User: The target is an NYN domain-containing protein from a Thermoproteota archaeon: MGEEIAFFDVDVILCNHWLSSSRNDGVIESKKAKRRGYRTVIFSPLNERFYRSKIEQKLRAVGAEWDELVMRSSEDYGGNLELMGAKLKKEVDRGKVIEIHVSTNTKLRELVKIAPDAQFFLYADCALLRDKWGELTIKRGREW

The starting design is a 63-residue minibinder: MEDLDFTEEELREAIAFYEKALKKFIKALKKAEKNGDEEEAKKILSKIRNVAEPLAMYYKLLQ

A model of the two together, with the target as the first chain:
Amino acid sequence: MGEEIAFFDVDVILCNHWLSSSRNDGVIESKKAKRRGYRTVIFSPLNERFYRSKIEQKLRAVGAEWDELVMRSSEDYGGNLELMGAKLKKEVDRGKVIEIHVSTNTKLRELVKIAPDAQFFLYADCALLRDKWGELTIKRGREW
Amino acid sequence: MEDLDFTEEELREAIAFYEKALKKFIKALKKAEKNGDEEEAKKILSKIRNVAEPLAMYYKLLQ
Repeated sequence: MGEEIAFFDVDVILCNHWLSSSRNDGVIESKKAKRRGYRTVIFSPLNERFYRSKIEQKLRAVGAEWDELVMRSSEDYGGNLELMGAKLKKEVDRGKVIEIHVSTNTKLRELVKIAPDAQFFLYADCALLRDKWGELTIKRGREW
Repeated sequence: MEDLDFTEEELREAIAFYEKALKKFIKALKKAEKNGDEEEAKKILSKIRNVAEPLAMYYKLLQ
């Protein structure tokens, strides 16, 4: 049994500055995952050759906490969703993925196929979504 | 993305990188089409699209 992992779509943490509310649940959840002892992995589909330091700077500026920033290798020309799935698969092979934090239903549906036992956290504009009954949208992948 | 600080030098480096990749994929596409390899051509077209999107953004930022 390897490390326990929390996997974050960068888009749940980094929102457009003018669109962000004062509440950033992605930052909050990244800190909680670290305090729970999970290895916190953030995924960005941007080319690491040109963007790594800029993304790290922005993550530090908003107060996010992470162990690893996983990005697109400079010569990977695949689609963003395919890349995200491949990087999640690598984390599933490394350890137990406990939490998956995503910004869209499309990402959620694709990643459930890869890690159905993980708890999925769904966000809009860096805020955890609530369902029509007011409950946070957090479920195991199998229950989606 | 629009709020990331790129220097002109960084933009020109990224442009050169993606232009080189695009030229490579255009040549590969023409070869796949000549060979009638429709599966390879579809794969290459997908890569061309994925290179063209960031390249267009870099050109815009350089303006």

What does the site look like?

Reply: The binder's opening loop and two helices meet a helical stretch of the target, where aromatic Phe50 and Tyr51 lie among positively charged Arg49, Lys54 and Lys58. Both binder helices also reach a target loop carrying Tyr77. All structures and binding outcomes here are computed predictions, not measurements.

User: Call the best design so far the template. If you try Y58F in the binder, what outcome do you anticipate?

Reply: A large predicted improvement, making this variant the template. In the binder's second helix, Tyr58 packs against target Tyr51 and hydrogen-bonds to it. Phenylalanine keeps the packing without the hydroxyl. That bond may not repay the cost of taking a polar group out of water.

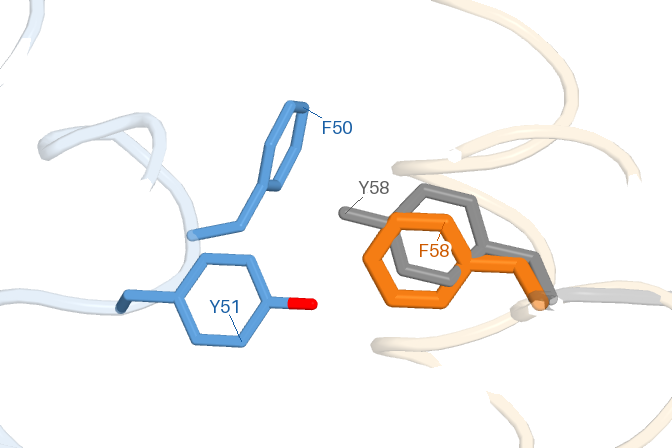
Y58F beside target Phe50 and Tyr51, with the old side chain gray, the new one orange and target residues blue. The close-ups each come from a single predicted structure, whose polar contacts are dashed; the text counts only contacts that most of the models share.

User: Does F17Y compromise binding relative to the template?

Reply: Yes, it is predicted to. Phe17, in the binder's first helix, rests against target Arg49, Phe50 and Ser74. Tyrosine adds hydrogen bonds to target Tyr77 and the Ser74 backbone but leaves Arg49. The new bonds apparently don't cover the cost of accommodating the hydroxyl.

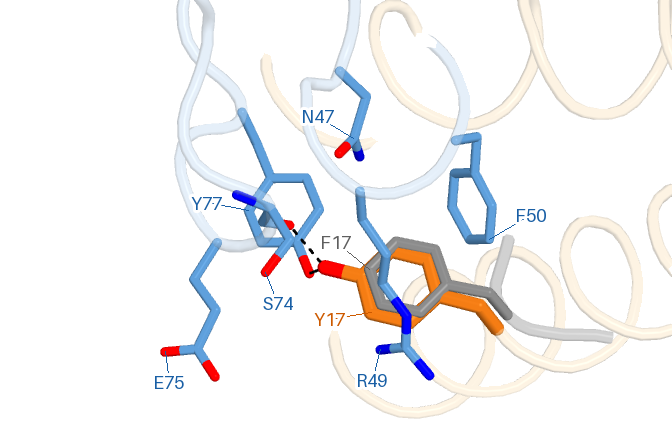
F17Y near target Arg49, Phe50, Ser74 and Tyr77.

User: Would you expect F6Y+E10H to destabilise the complex?

Reply: Yes, it is likely to be greatly destabilised. Binder Phe6, in the loop, lies against target Tyr51 and Lys54, while Glu10 in the first helix forms a salt bridge with that lysine. The variant cannot be placed reliably on the target, so its contacts offer no explanation.

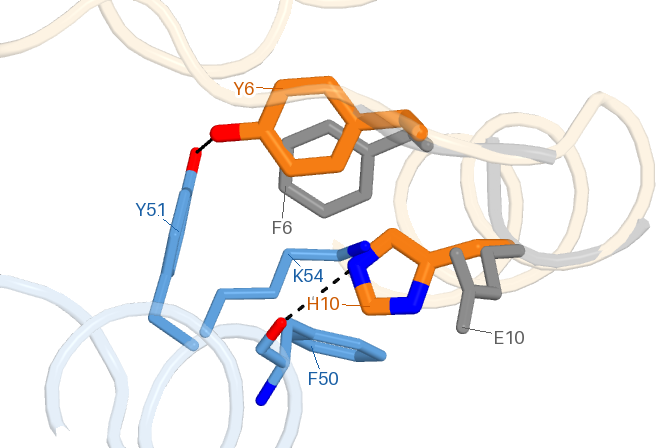
F6Y+E10H near target Phe50, Tyr51 and Lys54.

User: True or false: the D5E+F17Y variant binds less tightly than the template.

Reply: True, as modelled. Binder loop position 5 keeps its backbone hydrogen bond to target Lys54. Binder Tyr17 again bonds to target Ser74 and Tyr77, this time retaining Arg49. Tyrosine is the shared suspect, but losing Arg49 cannot explain both declines.

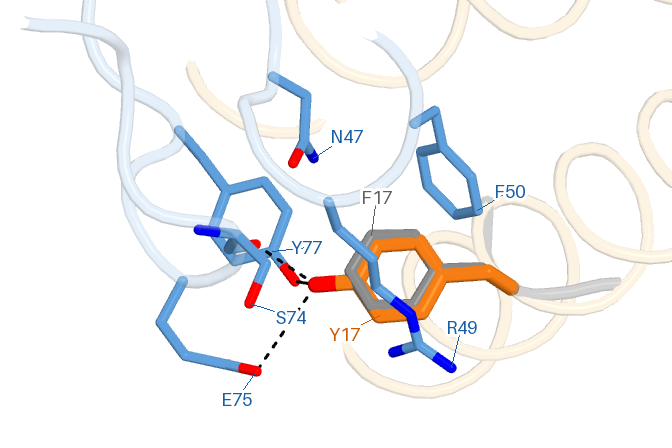
F17Y among target Arg49, Phe50, Ser74 and Tyr77.

User: How does E10D+N50S fare against the template?

Reply: Far worse, by prediction. Binder Asp10 still pairs with target Lys54, and Ser50, in the second helix, still bonds to the target's Tyr77 backbone. However, binder Asp5 loses its backbone bond to Lys54. Shorter side chains may keep their partners only by shifting the binder, though neither mutation is isolated.

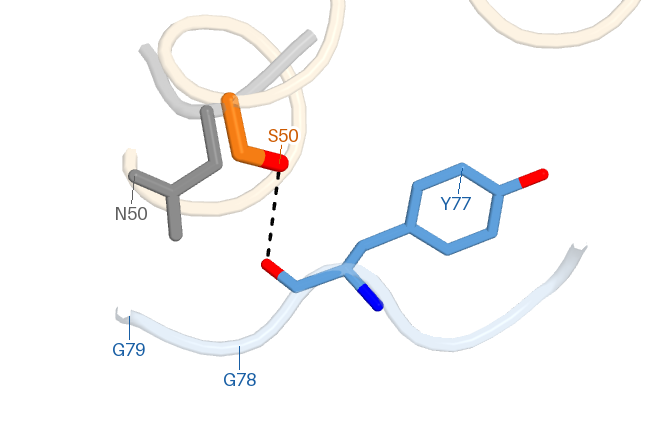
N50S beside target Tyr77, Gly78 and Gly79.

User: What outcome would you anticipate from L4M?

Reply: Essentially no predicted change, so leucine stays. Leu4, in the binder's loop, nestles against target Tyr51, Lys54 and Lys58. Methionine, similarly hydrophobic but more flexible, also reaches target Ile55 without evident benefit.

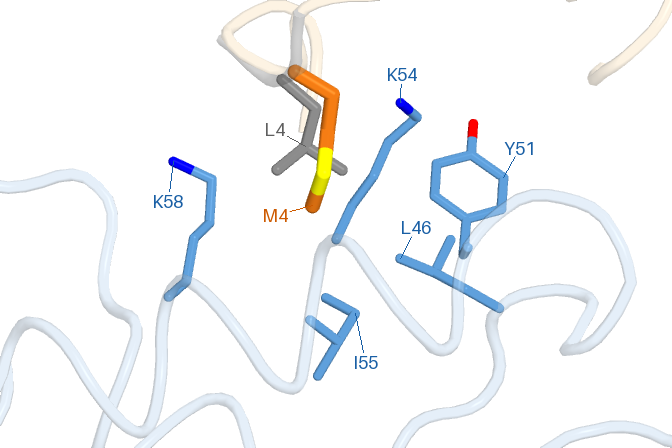
L4M among target Tyr51, Lys54, Ile55 and Lys58.

User: Does L4I+F6M compromise binding?

Reply: Yes, modelled binding weakens. Binder Ile4 keeps leucine's contacts and adds target Ile55, but binder Met6 holds only target Tyr51, losing Lys54. A flat ring may cover the lysine's hydrocarbon stem better, although the branched isoleucine could also contribute to the decline.

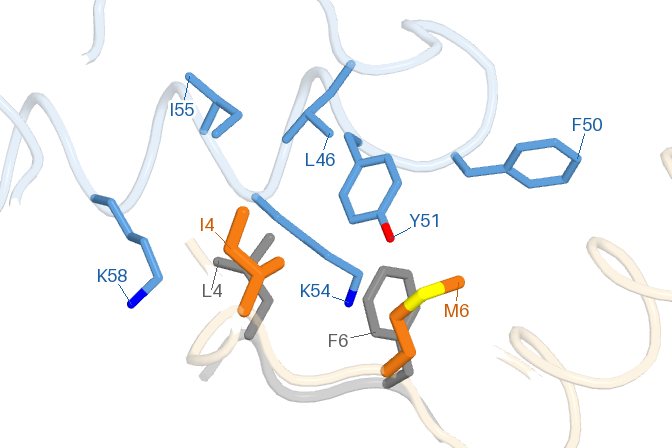
L4I+F6M near target Tyr51, Lys54, Ile55 and Lys58.

User: Would you expect F17H+V51I to destabilise the complex?

Reply: No, it is likely stabilised, and this variant becomes the template. Binder His17 retains packing against target Phe50 and Ser74 while hydrogen-bonding to Arg49, Tyr77 and the Ser74 backbone. Its compact ring can donate and accept hydrogen bonds, which may suit this polar rim. In the second helix, Ile51 meets target Tyr77 as valine does, with slightly more hydrophobic bulk. Either mutation could supply the gain.

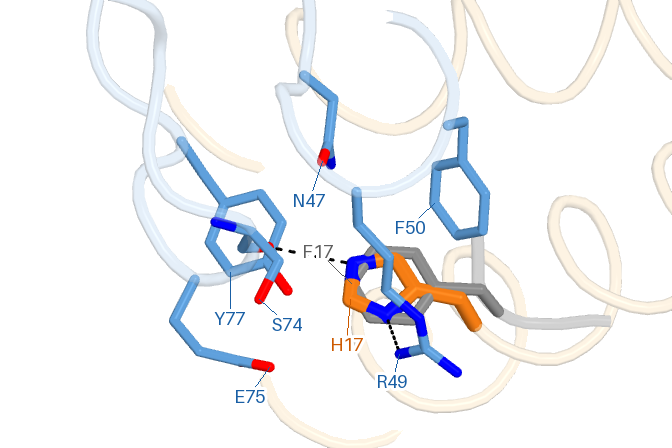
F17H among target Arg49, Phe50, Ser74 and Tyr77.

User: True or false: I44A binds less tightly than this template.

Reply: False; predicted binding is roughly equal, and the template stands. Neither side chain at this second-helix position touches the target consistently. Binder Asn50 loses its bond to the target's Gly78 backbone, apparently at little cost.

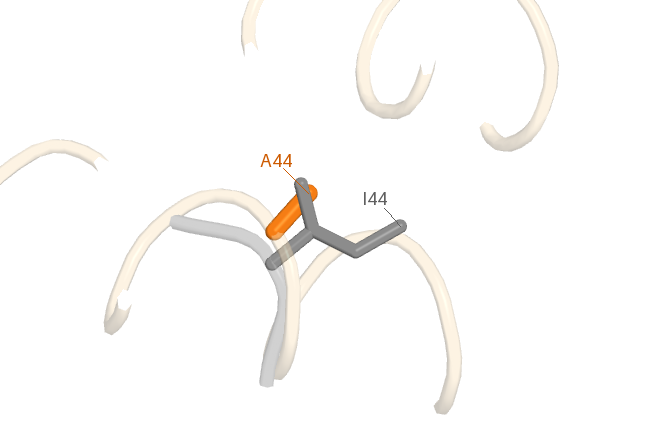
I44A, with no target residue near enough to draw.

User: How does F6L+K47R compare with the template?

Reply: It is predicted to fare worse. Binder Leu6 still meets target Tyr51 and Lys54, and Arg47, in the second helix, still lies against target Tyr77. Elsewhere, binder Asp5, Tyr18 and Asn50 lose contacts with target Lys54, Phe50 and Gly78, respectively. One or both mutations may alter how the whole binder sits.

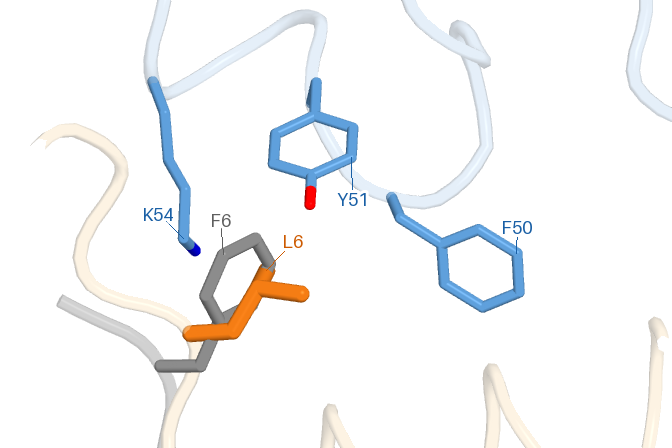
F6L beside target Phe50, Tyr51 and Lys54.

User: If you try K24R, what do you anticipate?

Reply: Essentially no change in computed binding, so it isn't kept. Lys24, in the first helix, has no steady partner. Arginine forms a salt bridge with target Glu75, and binder Asp3 gains one with target Lys58. Water competes for charged groups, which may limit their value here.

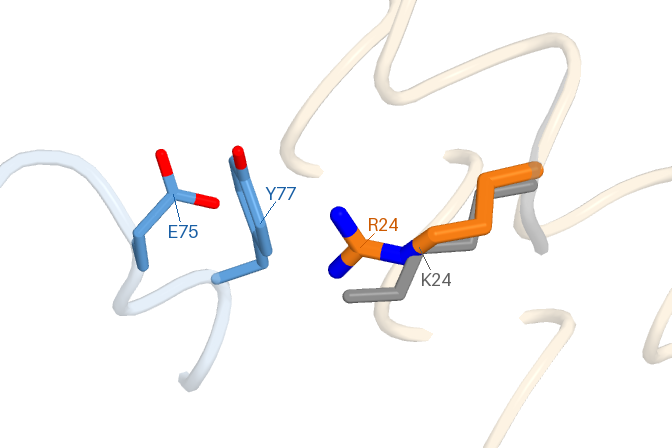
K24R near target Glu75 and Tyr77.

User: Does E2D+A21I compromise binding?

Reply: Yes, according to the prediction. Binder loop position 2 gives up a faint touch on target Asn16. In the first helix, Ile21 meets target Tyr77 as alanine does, but binder His17 loses its Ser74 contacts and its bond to Tyr77 on the target. The added bulk plausibly crowds that network.

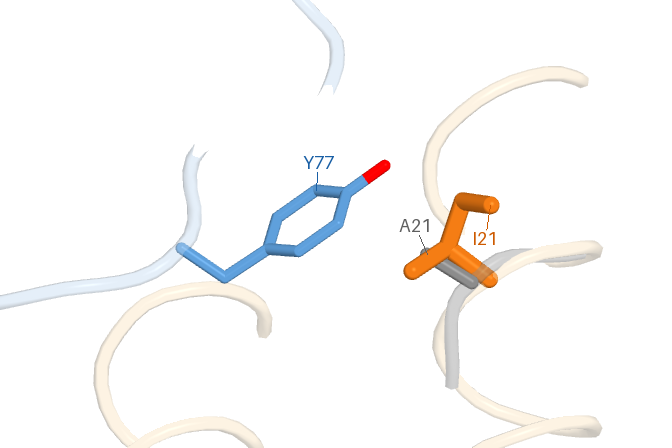
A21I beside target Tyr77.

User: Would you expect K20R to destabilise the complex?

Reply: No, stability likely stays the same, as does the template. Lys20, in the first helix, makes no lasting contact, whereas arginine brings its positive charge near target Arg49. Binder Asp3 gains a salt bridge with target Lys58, so any repulsion may be small or offset.

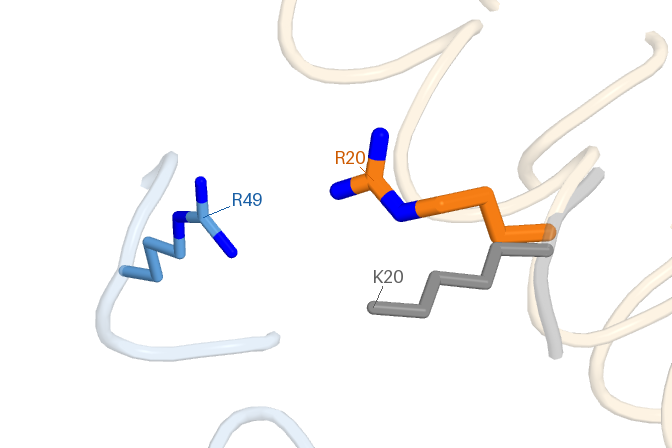
K20R near target Arg49.

User: True or false: F6M+K47Y binds less tightly than the template.

Reply: True; predicted binding is much weaker. Binder Met6 again lets go of target Lys54, while Tyr47 maintains the binder's packing against target Tyr77. Binder His17, Tyr18 and Asn50 also lose contacts with target Tyr77, Phe50 and Gly78, respectively, suggesting a widespread disturbance.

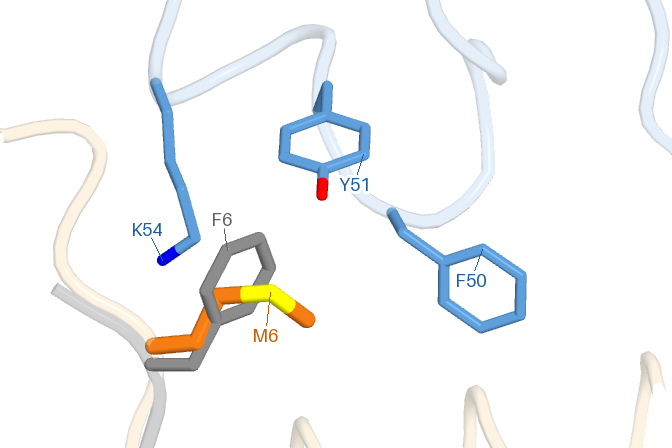
F6M beside target Phe50, Tyr51 and Lys54.

User: How does K47Y fare by itself?

Reply: About equally with the template in the prediction, and it isn't adopted. Tyrosine keeps contact with target Tyr77 and adds Gly78, while binder Asp3 pairs with target Lys58. This points to F6M, alone or in combination, as the source of the previous decline.

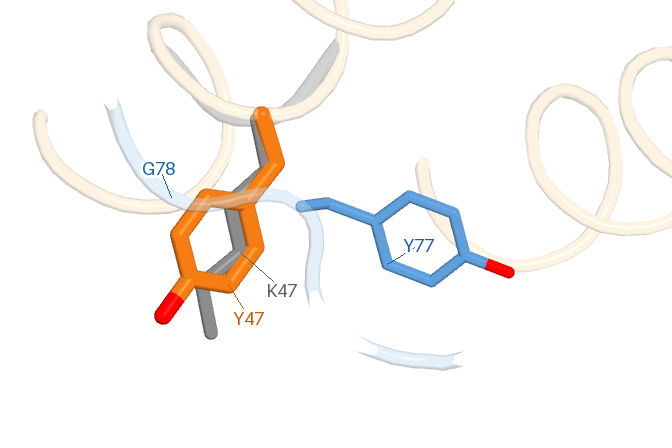
K47Y beside target Tyr77 and Gly78.

User: What would you anticipate for M1Q+L4F?

Reply: A predicted improvement, and both mutations enter the template. Binder Met1 lies against target Leu14, Leu46 and Ile55, whereas glutamine only grazes Asn16. Binder Phe4, however, takes over Leu46 and Ile55 while retaining target Tyr51, Lys54 and Lys58, and binder Asp3 gains a backbone hydrogen bond to Lys58. The larger ring may fill this hydrophobic patch better, though its effect isn't separated from glutamine's.

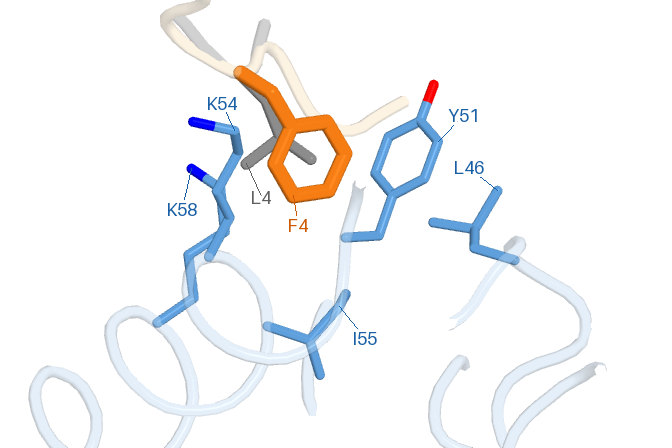
L4F among target Leu46, Tyr51, Lys54, Ile55 and Lys58.

User: Does K47M compromise binding relative to that template?

Reply: No, it is expected to match it, and lysine stays. Both side chains lean on target Tyr77, suggesting that this contact uses lysine's hydrocarbon stem more than its charge.

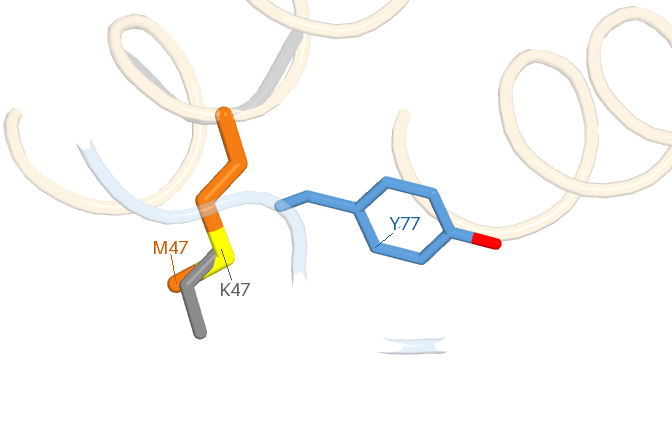
K47M beside target Tyr77.

User: Would you expect Q1L+F4Q to destabilise the complex?

Reply: Yes, it is likely destabilised. Binder Leu1 trades a glancing contact with target Asn16 for packing against Leu14 and Leu46. But binder Gln4 loses target Leu46 and Ile55, and the backbone bond from binder Asp3 to target Lys58 disappears. A hydrophobic first residue seemingly cannot compensate for a polar fourth.

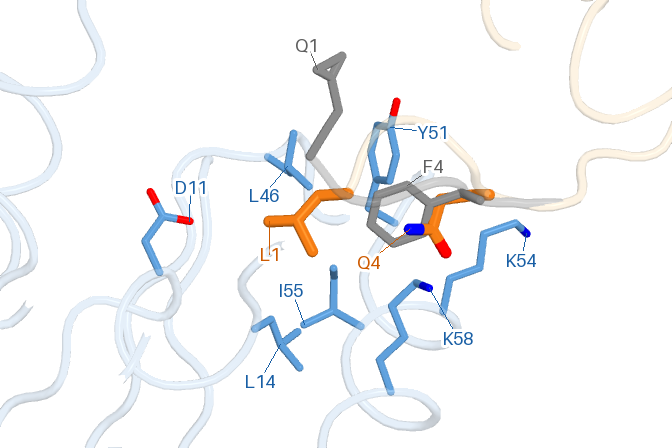
Q1L+F4Q near target Leu14, Leu46, Tyr51, Ile55 and Lys58.

User: True or false: E13L+N50A binds less tightly than the template.

Reply: True, as computed. Glu13, in the first helix, forms a salt bridge with target Arg49 and rests on Phe50; leucine merely brushes Phe50. Binder Ala50 touches target Tyr77 but cannot make asparagine's hydrogen bonds to the Tyr77 and Gly78 backbone. Either loss could explain the decline.

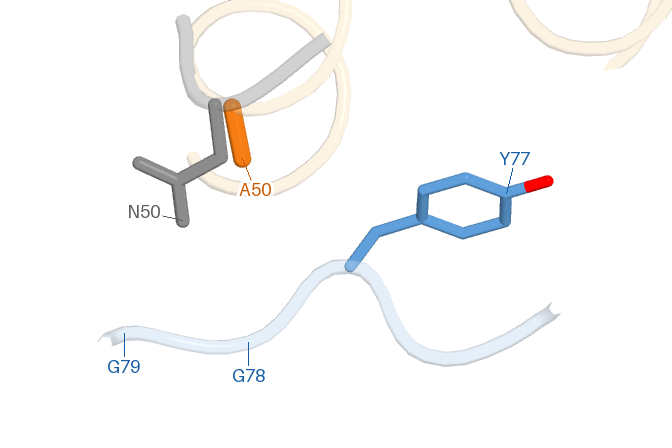
N50A beside target Tyr77, Gly78 and Gly79.

User: Which design is best overall?

Reply: The one carrying M1Q+L4F+F17H+V51I+Y58F, which has a confidently modelled interface and is predicted to bind far better than the start: QEDFDFTEEELREAIAHYEKALKKFIKALKKAEKNGDEEEAKKILSKIRNIAEPLAMFYKLLQ

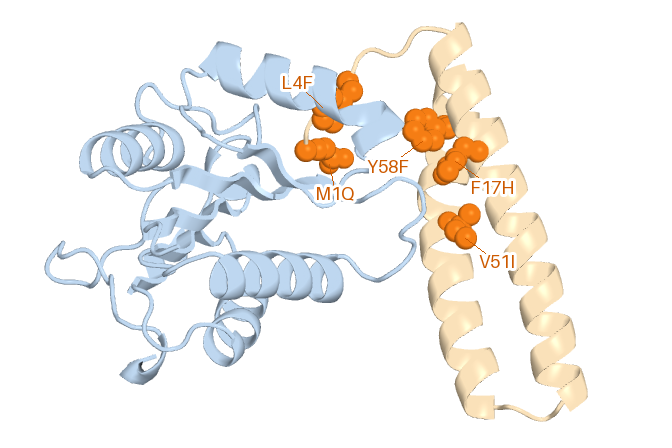
The final complex, with the target pale blue, the binder pale orange and side chains that differ from the start as orange spheres.

User: What does this target want from a binder?

Reply: Around target Tyr51, the predictions favor phenylalanine at binder positions 4, 6 and 58. The evidence is cleanest at 58, where removing a hydroxyl alone gives a large gain. Phe4 extends to target Leu46 and Ile55, and every variant replacing Phe6 does worse, although each carries another mutation.

Toward the target's Tyr77 loop, they favor compact, polar His17 together with hydrophobic Ile51 on the binder, a small residue at 21, and Asn50 to hydrogen-bond with the target backbone. They also favor keeping binder Glu10 and Glu13 opposite target Lys54 and Arg49. These preferences rest on paired mutations, so individual contributions are uncertain.

Binder position 47 tolerates lysine, tyrosine or methionine, and the mutations at 20, 24 and 44 make little difference. The predictions argue against tyrosine at 17 and, more tentatively, against glutamine at 4, bulk at 21 and shorter side chains at 10 and 50. An added hydrogen bond or salt bridge does not by itself improve predicted binding; close hydrophobic packing with well-fitted polar contacts around it appears to matter more.